User: A tryptophan sits on a strand in the middle of this site, on a luciferase domain-containing protein from Actinomycetes. How does my 69-residue minibinder meet it?

The target, possibly a single domain of the protein: MSKSLRDALAGLDGVVEARSAFKDETAYWVNGKEIAHFEGERAIDIRLTRAGIRDRRQELRADPRVRLRPTASDWLTVEFAAADEEFVVALVEAAAAVHRAPTGTIAEPPPTGSDLARRRRFH

The starting binder: NPPPPDEEGYYDNPSRAQLEEVLGAAIAQYKRLVAKYKAEGGTSRDLATRIARAANSIRMYQRRLRRMQ

Predicted structure:
């Protein structure tokens, strides 16, 4: 698995790179959910959802890089080489889009420290 | 004890330790996005949207962690 692939995945909107809850592997999290994790150096499991897989069923079944589960599942596996990294990024983006929460128009700073320090003086 | 969850339920219920790790990563990403936003002049709508999403995620992780205590 290349550093450029990991950087591309972690750069997707709303995606955070962290350890998988299920494997000793690098994973990608959106909106509180693990949506992808590597399986060794040449495979990645992607949480596209049952609906997303169903909607792309013919495309996914025809792609030799894609392994679908034998029963209905939110997950599929992609086996990839370096030439397939754009394909992997596109599928992870599709999964991220399904799980991404809408944002409000104004972000309120979370309680992390620095923004709270600016509010310490109230009269 | 919970049965093996359906696939979505299983992946939606990480342990407290996992949530703490993901929260730490989300805070680090939020700080990087804010720094980039300021460095680019504080006007990028794309970065503002990404920052808002990151902030909402941090609050969600913190809320879930509080419920586990």
């Amino acid at each position: 698995m290349s550093k450029s692939l990991r950087d591309a995945l972690a750069g997707l909107d709303g995606v955070v790179e962290a350890r998988s809850a299920f494997k000793d592997e690098t994973a990608y999290w959106v909106n509180g959910k693990e949506i992808a994790h590597f399986e060794g150096e040449r495979a990645i499991d992607i949480r596209l959802t049952r609906a997303g897989i169903r909607d792309r069923r013919q495309e996914l079944r025809a792609d030799p890089r894609v392994r679908l589960r034998p029963t209905a599942s939110d997950w599929l596996t992609v086996e990839f080489a370096a030439a397939d990294e754009e394909f992997v990024v596109a599928l992870v983006e599709a999964a991220a889009a399904v799980h991404r929460a809408p944002t409000g128009t104004i972000a309120e700073p979370p309680p992390t420290g620095s923004d709270l320090a600016r509010r310490r003086r109230f009269h | 004890n919970p049965p093996p969850p359906d696939e979505e339920g299983y992946y939606d219920n990480p342990s407290r330790a996992q949530l703490e790790e993901v929260l730490g990563a989300a805070i680090a990403q939020y700080k990087r996005l804010v720094a980039k936003y300021k460095a680019e002049g504080g006007t990028s709508r794309d970065l503002a949207t990404r920052i808002a999403r990151a902030a909402n995620s941090i609050r969600m992780y913190q809320r879930r962690l509080r419920r586990m205590q």

Advisor: That tryptophan is the target's W29, and the binder's P14 and V22 rest against it. Binder helix 1 lies by the target's F22, R47 and W75, helix 2 runs along the stretch from V15 to A21, and helix 3 reaches the loops around D13, G32 and A107. All structures and outcomes here are computational predictions, not measurements. Each design is compared with the reference, the best binder so far, beginning with your starting sequence.

User: What does P5→E do, in helix 1?

Advisor: Predicted binding is essentially unchanged. The proline has no consistent partner, whereas the glutamate forms a salt bridge with the target's R69 in a shifted pose. Exposed charge pairs compete with water, which may explain the lack of benefit. The reference stays.

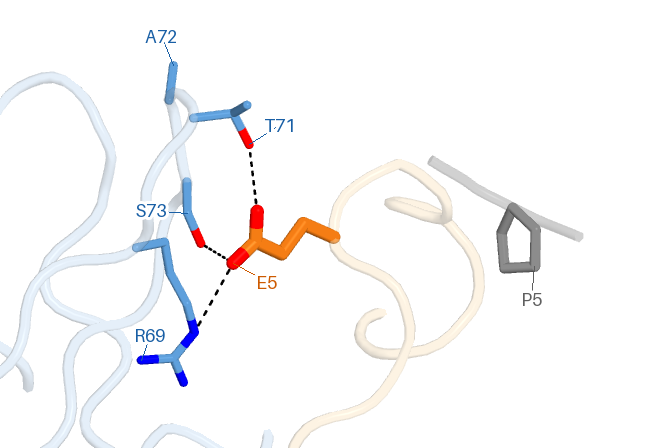
P5→E near target R69, T71, A72 and S73, with the old binder overlaid on the new pose; in the close-ups, the old side chain is gray, the new one orange and target residues blue. The close-ups each come from a single predicted structure, whose polar contacts are dashed; the text goes by what most predictions agree on, which may be fewer bonds.

User: And A25→I, in helix 2?

Advisor: It comes out far behind in the prediction. The alanine only grazes the target's V16 and E17, and with isoleucine the binder has no reliable placement. A branched side chain may not fit where helix and strand pass so close.

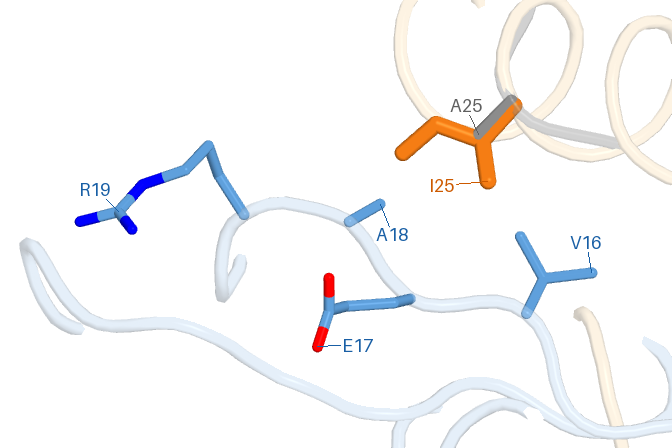
A25→I overlaid on the earlier pose, beside target V16, E17, A18 and R19.

User: How does Q62→L in helix 3 fare?

Advisor: The prediction puts it level with the reference. Leucine reaches the target's P111 and L116, where glutamine holds nothing steadily. The pose also moves: binder Y11 meets target H37, while binder D12 leaves target K33. These gains and losses may cancel, and the mutation is not kept.

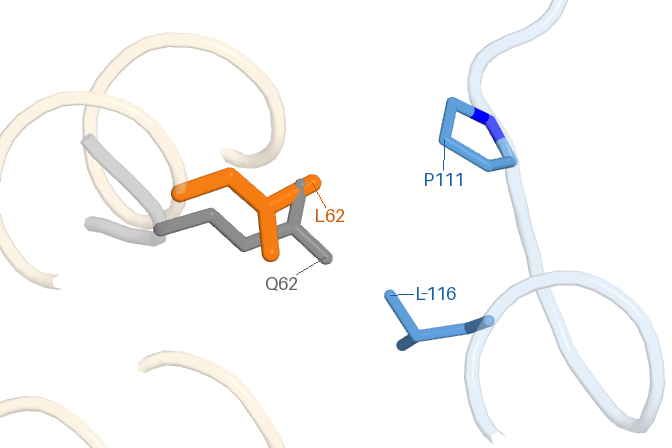
Q62→L with target P111 and L116.

User: What about Q18→E, in helix 2?

Advisor: This is a much poorer predicted binder. The glutamine hydrogen-bonds to the backbone of target R19 and leans on A21, while the glutamate design has no dependable pose. Glutamate is similar in shape but carries a charge and cannot donate a hydrogen bond, so it probably suits this partly covered spot badly.

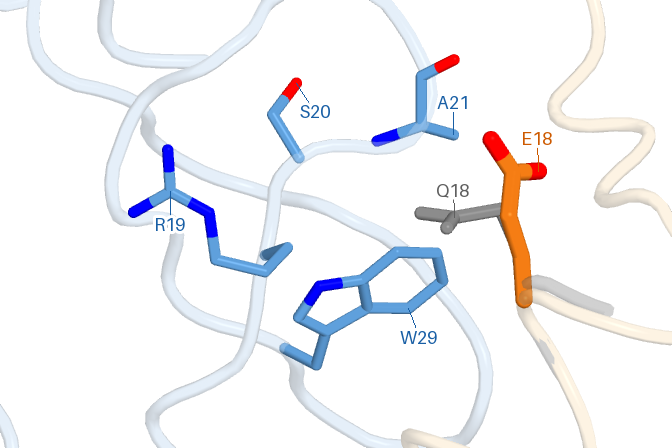
Q18→E overlaid on the earlier pose, with target R19, S20, A21 and W29.

User: Further along that helix, V22→I?

Advisor: Predicted binding is stronger. Both side chains lie against the target's W29, but isoleucine has an extra carbon to offer the ring. The pose adjusts, bringing binder A25 and Q29 against target V16 and separating binder E8 from the similarly charged target D74. A better seating of helix 2 is a plausible cause. This design becomes the reference.

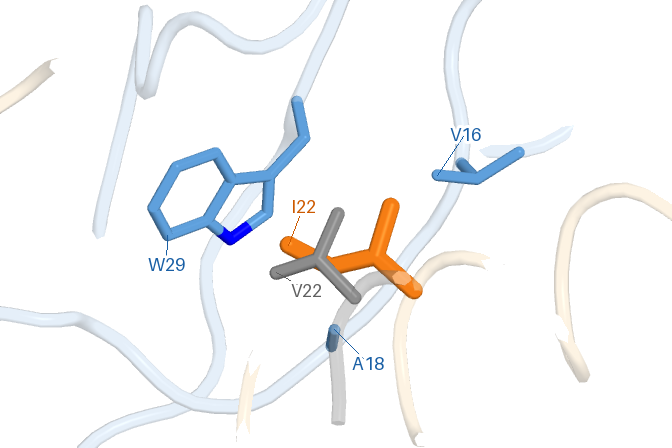
V22→I with target V16, A18 and W29.

User: What happens with R64→P, in helix 3?

Advisor: It falls far behind the new reference in the prediction. The arginine only brushes target G32 here, and proline has no lasting contact. The binder shifts, making some new contacts, but its A25 and Q29 come off target V16. Proline cannot donate a helical backbone hydrogen bond, so distortion of the helix seems likelier to matter than the missing arginine.

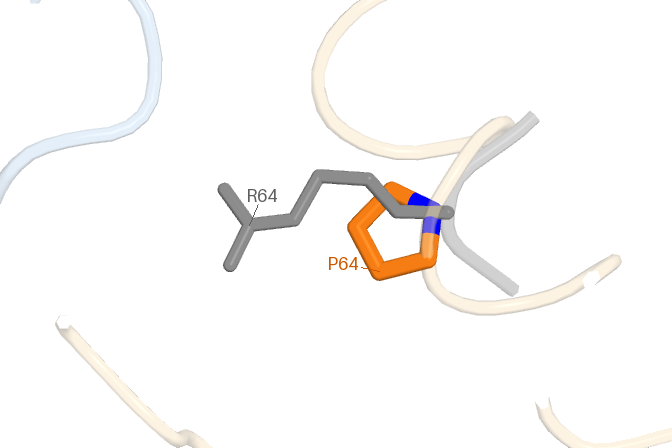
R64→P with the old binder overlaid on the new pose and no target residue close enough to draw.

User: And A26→F, in helix 2?

Advisor: Predicted binding is much weaker. The alanine just reaches target V16, and phenylalanine leaves the complex without a credible pose. Light contact need not mean spare room: the ring probably crowds the strand.

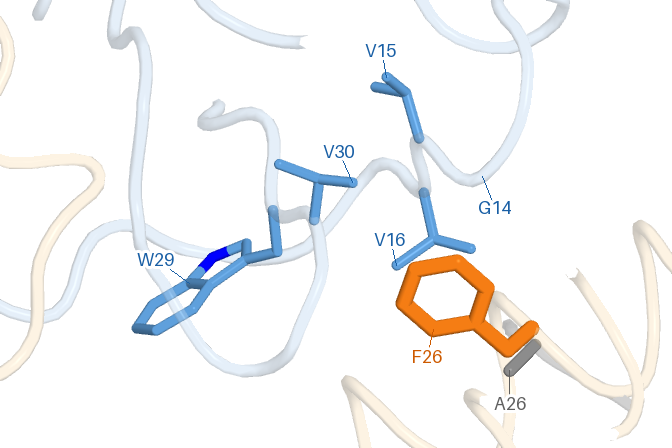
A26→F overlaid on the earlier pose, among target G14, V15, V16, W29 and V30.

User: How about Y61→N, in helix 3?

Advisor: That makes a far poorer predicted binder. Tyrosine covers target G32 and hydrogen-bonds to its backbone; with asparagine, no trustworthy pose emerges. Glycine leaves its backbone open to a flat ring, and asparagine is probably too short to supply either the cover or the bond.

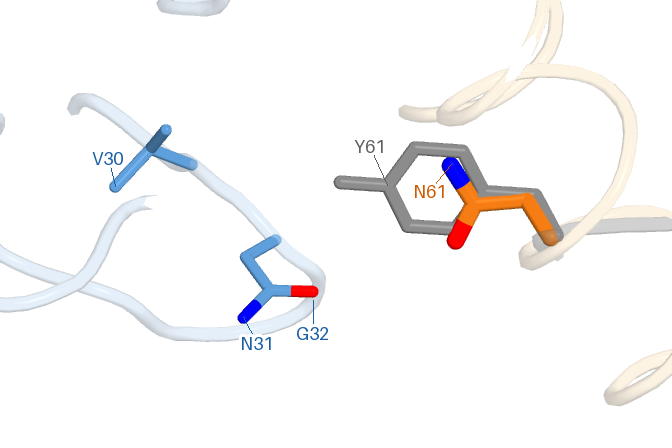
Y61→N overlaid on the earlier pose, with target V30, N31 and G32.

User: What does R50→K do, in the same helix?

Advisor: It comes out behind in the prediction. Lysine still lies against target D13 but lacks arginine's hydrogen bond to the G11 backbone. As the pose shifts, binder R53 also loses touch with target G14. The charge is the same, which suggests that the reach and hydrogen-bonding geometry of arginine's guanidinium group matter.

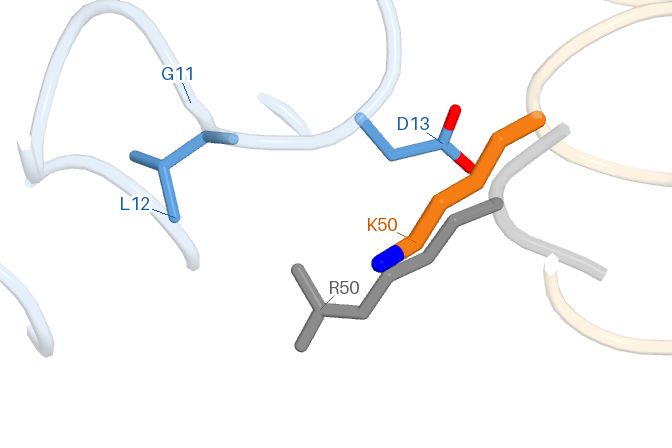
R50→K with target G11, L12 and D13.

User: Back in helix 2, what about Q18→I?

Advisor: It is a better predicted binder. In the reference, glutamine touches target A21 and bonds to the S20 backbone. Isoleucine gives up that bond but nestles against R19, A21 and W29. Binder E21 also gains a salt bridge with target R19, and binder R59 meets target P111. Together with the glutamate result, this suggests that the spot favors nonpolar packing over polar bonding. The reference now carries Q18→I/V22→I.

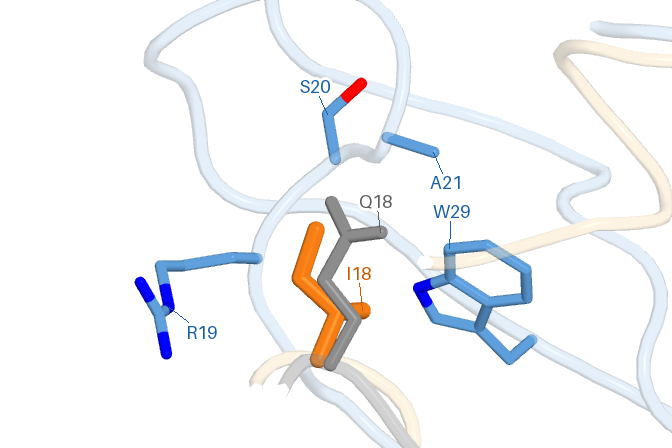
Q18→I with target R19, S20, A21 and W29.

User: And A26→T?

Advisor: Predicted binding hardly moves, so alanine stays. Threonine skims target V16 just as alanine does, and binder R59 slips off target P111 without evident cost. The position seems to accept a modest side chain, though not phenylalanine's bulk.

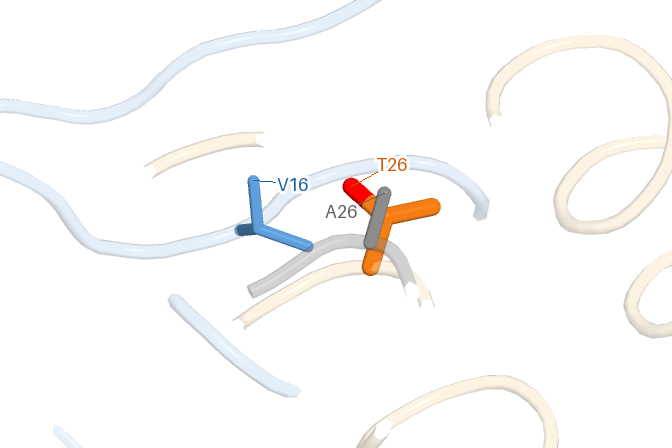
A26→T beside target V16.

User: What comes of E21→P, also in helix 2?

Advisor: The design lands far behind in the prediction. Glutamate lies along target A18 and R19, pairing with the arginine's charge and hydrogen-bonding to its backbone. Proline keeps none of this. Nearby, binder I18 loses target R19 and binder A25 loses target V16. Both the missing interactions and strain in the helix could contribute.

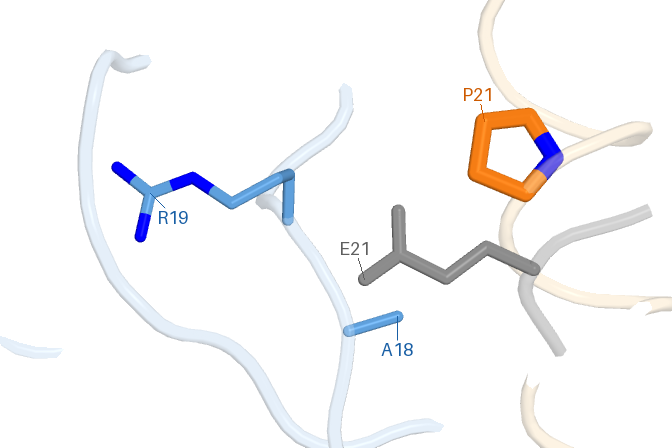
E21→P with target A18 and R19.

User: How does R53→M do, in helix 3?

Advisor: Predicted binding is far weaker. Arginine fits among target D13, G14, R100 and T103, with a salt bridge to D13 and a hydrogen bond to the A101 backbone. Methionine retains only contact with D13, in a shifted pose. Binder R50 takes up a salt bridge to D13 but drops its bond to target G11. Removing the positive charge near target R100 apparently cannot make up for these losses.

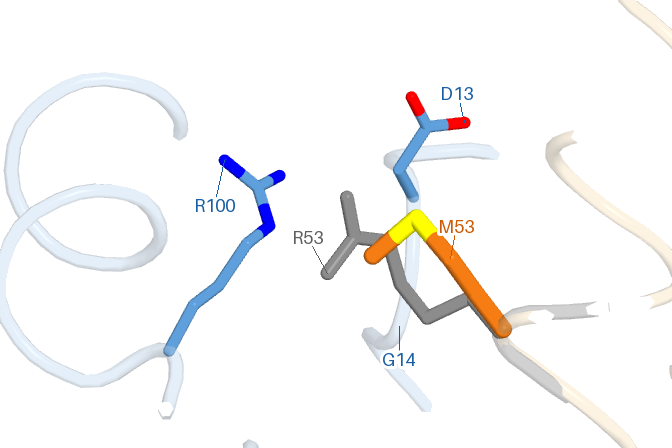
R53→M with target D13, G14 and R100, the old binder overlaid on the new pose.

User: And Y11→R, in helix 1?

Advisor: It ties with the reference in the prediction and is not kept. Tyrosine touches target F22, R47 and W75, and its backbone bonds to that of E34. Arginine holds no steady contact. In the shifted pose, binder M60 and R64 engage target G32, which might compensate, but the contacts do not really explain why so large a loss costs so little.

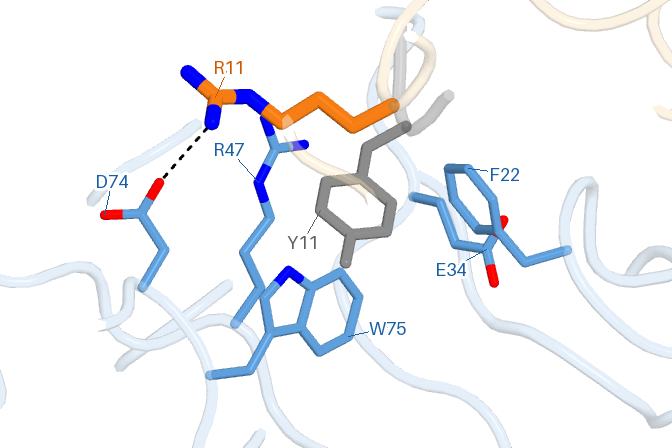
Y11→R with target F22, E34, R47, D74 and W75.

User: What about A52→L, in helix 3?

Advisor: It is neither a better nor a poorer predicted binder. Alanine touches target A107, and leucine touches I106 instead. This looks like an even trade of nonpolar contacts, and the reference stands.

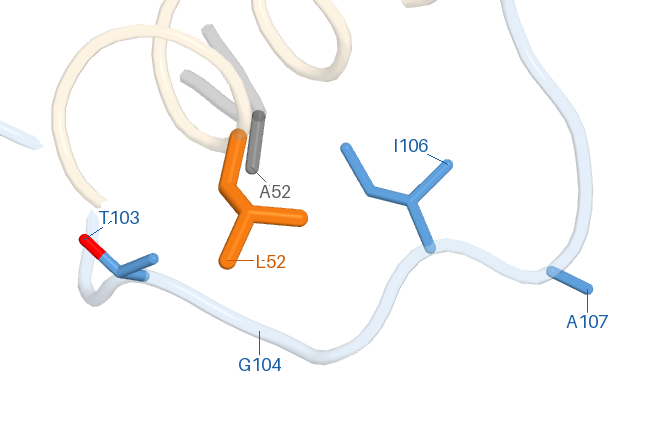
A52→L with target T103, G104, I106 and A107.

User: What does E21→M do?

Advisor: Predicted binding is weaker by a wide margin. The glutamate's interactions with target A18 and R19 vanish, and the binder adopts a different pose, with methionine against target E86 and V89. Methionine suits helices, so helix strain alone is unlikely to explain both mutations here. The glutamate's polar grip on R19 probably helps position the binder.

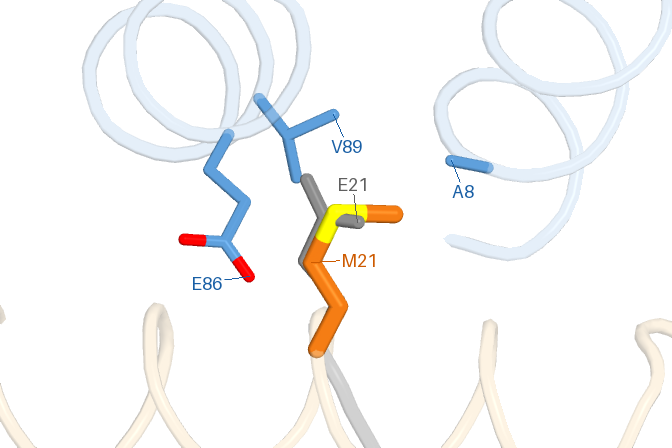
E21→M with target A8, E86 and V89, the old binder overlaid on the new pose.

User: And R53→Y?

Advisor: It trails far behind in the prediction. Tyrosine keeps arginine's contacts with target D13, G14, R100 and T103, but lacks the salt bridge and the bond to A101. As with methionine, binder R50 pairs with D13 and releases G11. Filling the space appears insufficient without arginine's charge and hydrogen bonding.

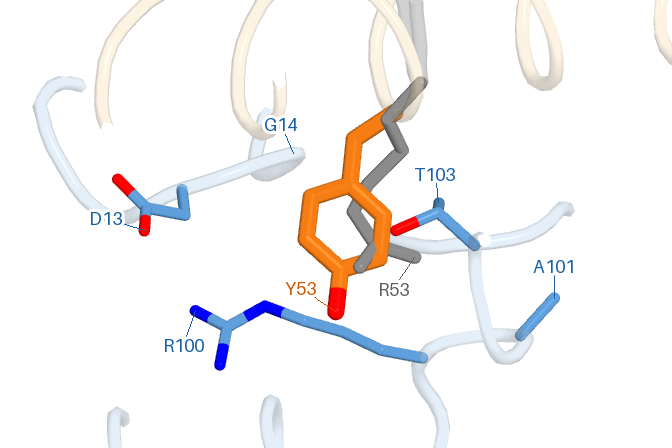
R53→Y with target D13, G14, R100, A101 and T103.

User: Which design is best overall, and what does this target want?

Advisor: The best carries Q18→I/V22→I. It is a far better predicted binder than the start, with a confidently modelled interface.

Its sequence: NPPPPDEEGYYDNPSRAILEEILGAAIAQYKRLVAKYKAEGGTSRDLATRIARAANSIRMYQRRLRRMQ

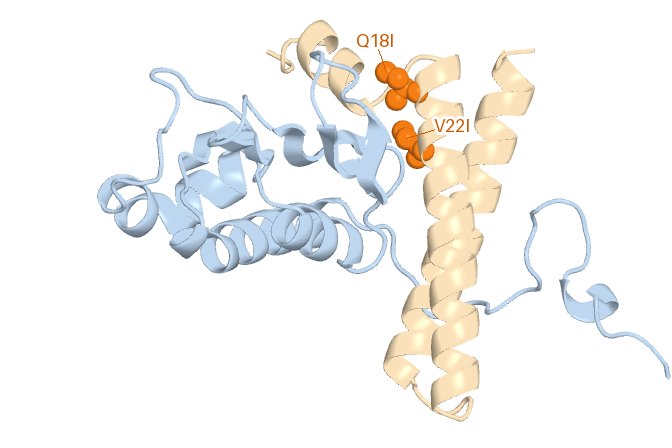
The final complex, with the target pale blue, the binder pale orange and the side chains that differ from the start as orange spheres.

The predictions favor branched nonpolar side chains at binder positions 18 and 22, against the target's W29. Around that core they favor specific polar partners: binder E21 for target R19, binder R53 for target D13 and the A101 backbone, and binder R50 for the target's G11 backbone, where even lysine falls short. Binder Y61 appears to need its ring and hydroxyl at target G32.

Beside the target's V16, they favor small side chains: alanine at binder position 25, and alanine or threonine at 26. They disfavor bulk there, a negative charge at 18, proline at 21 or 64, and uncharged replacements at 21 or 53. Binder positions 5, 11, 52 and 62 tolerate the mutations tried, but none brings a predicted gain, even when it adds a contact.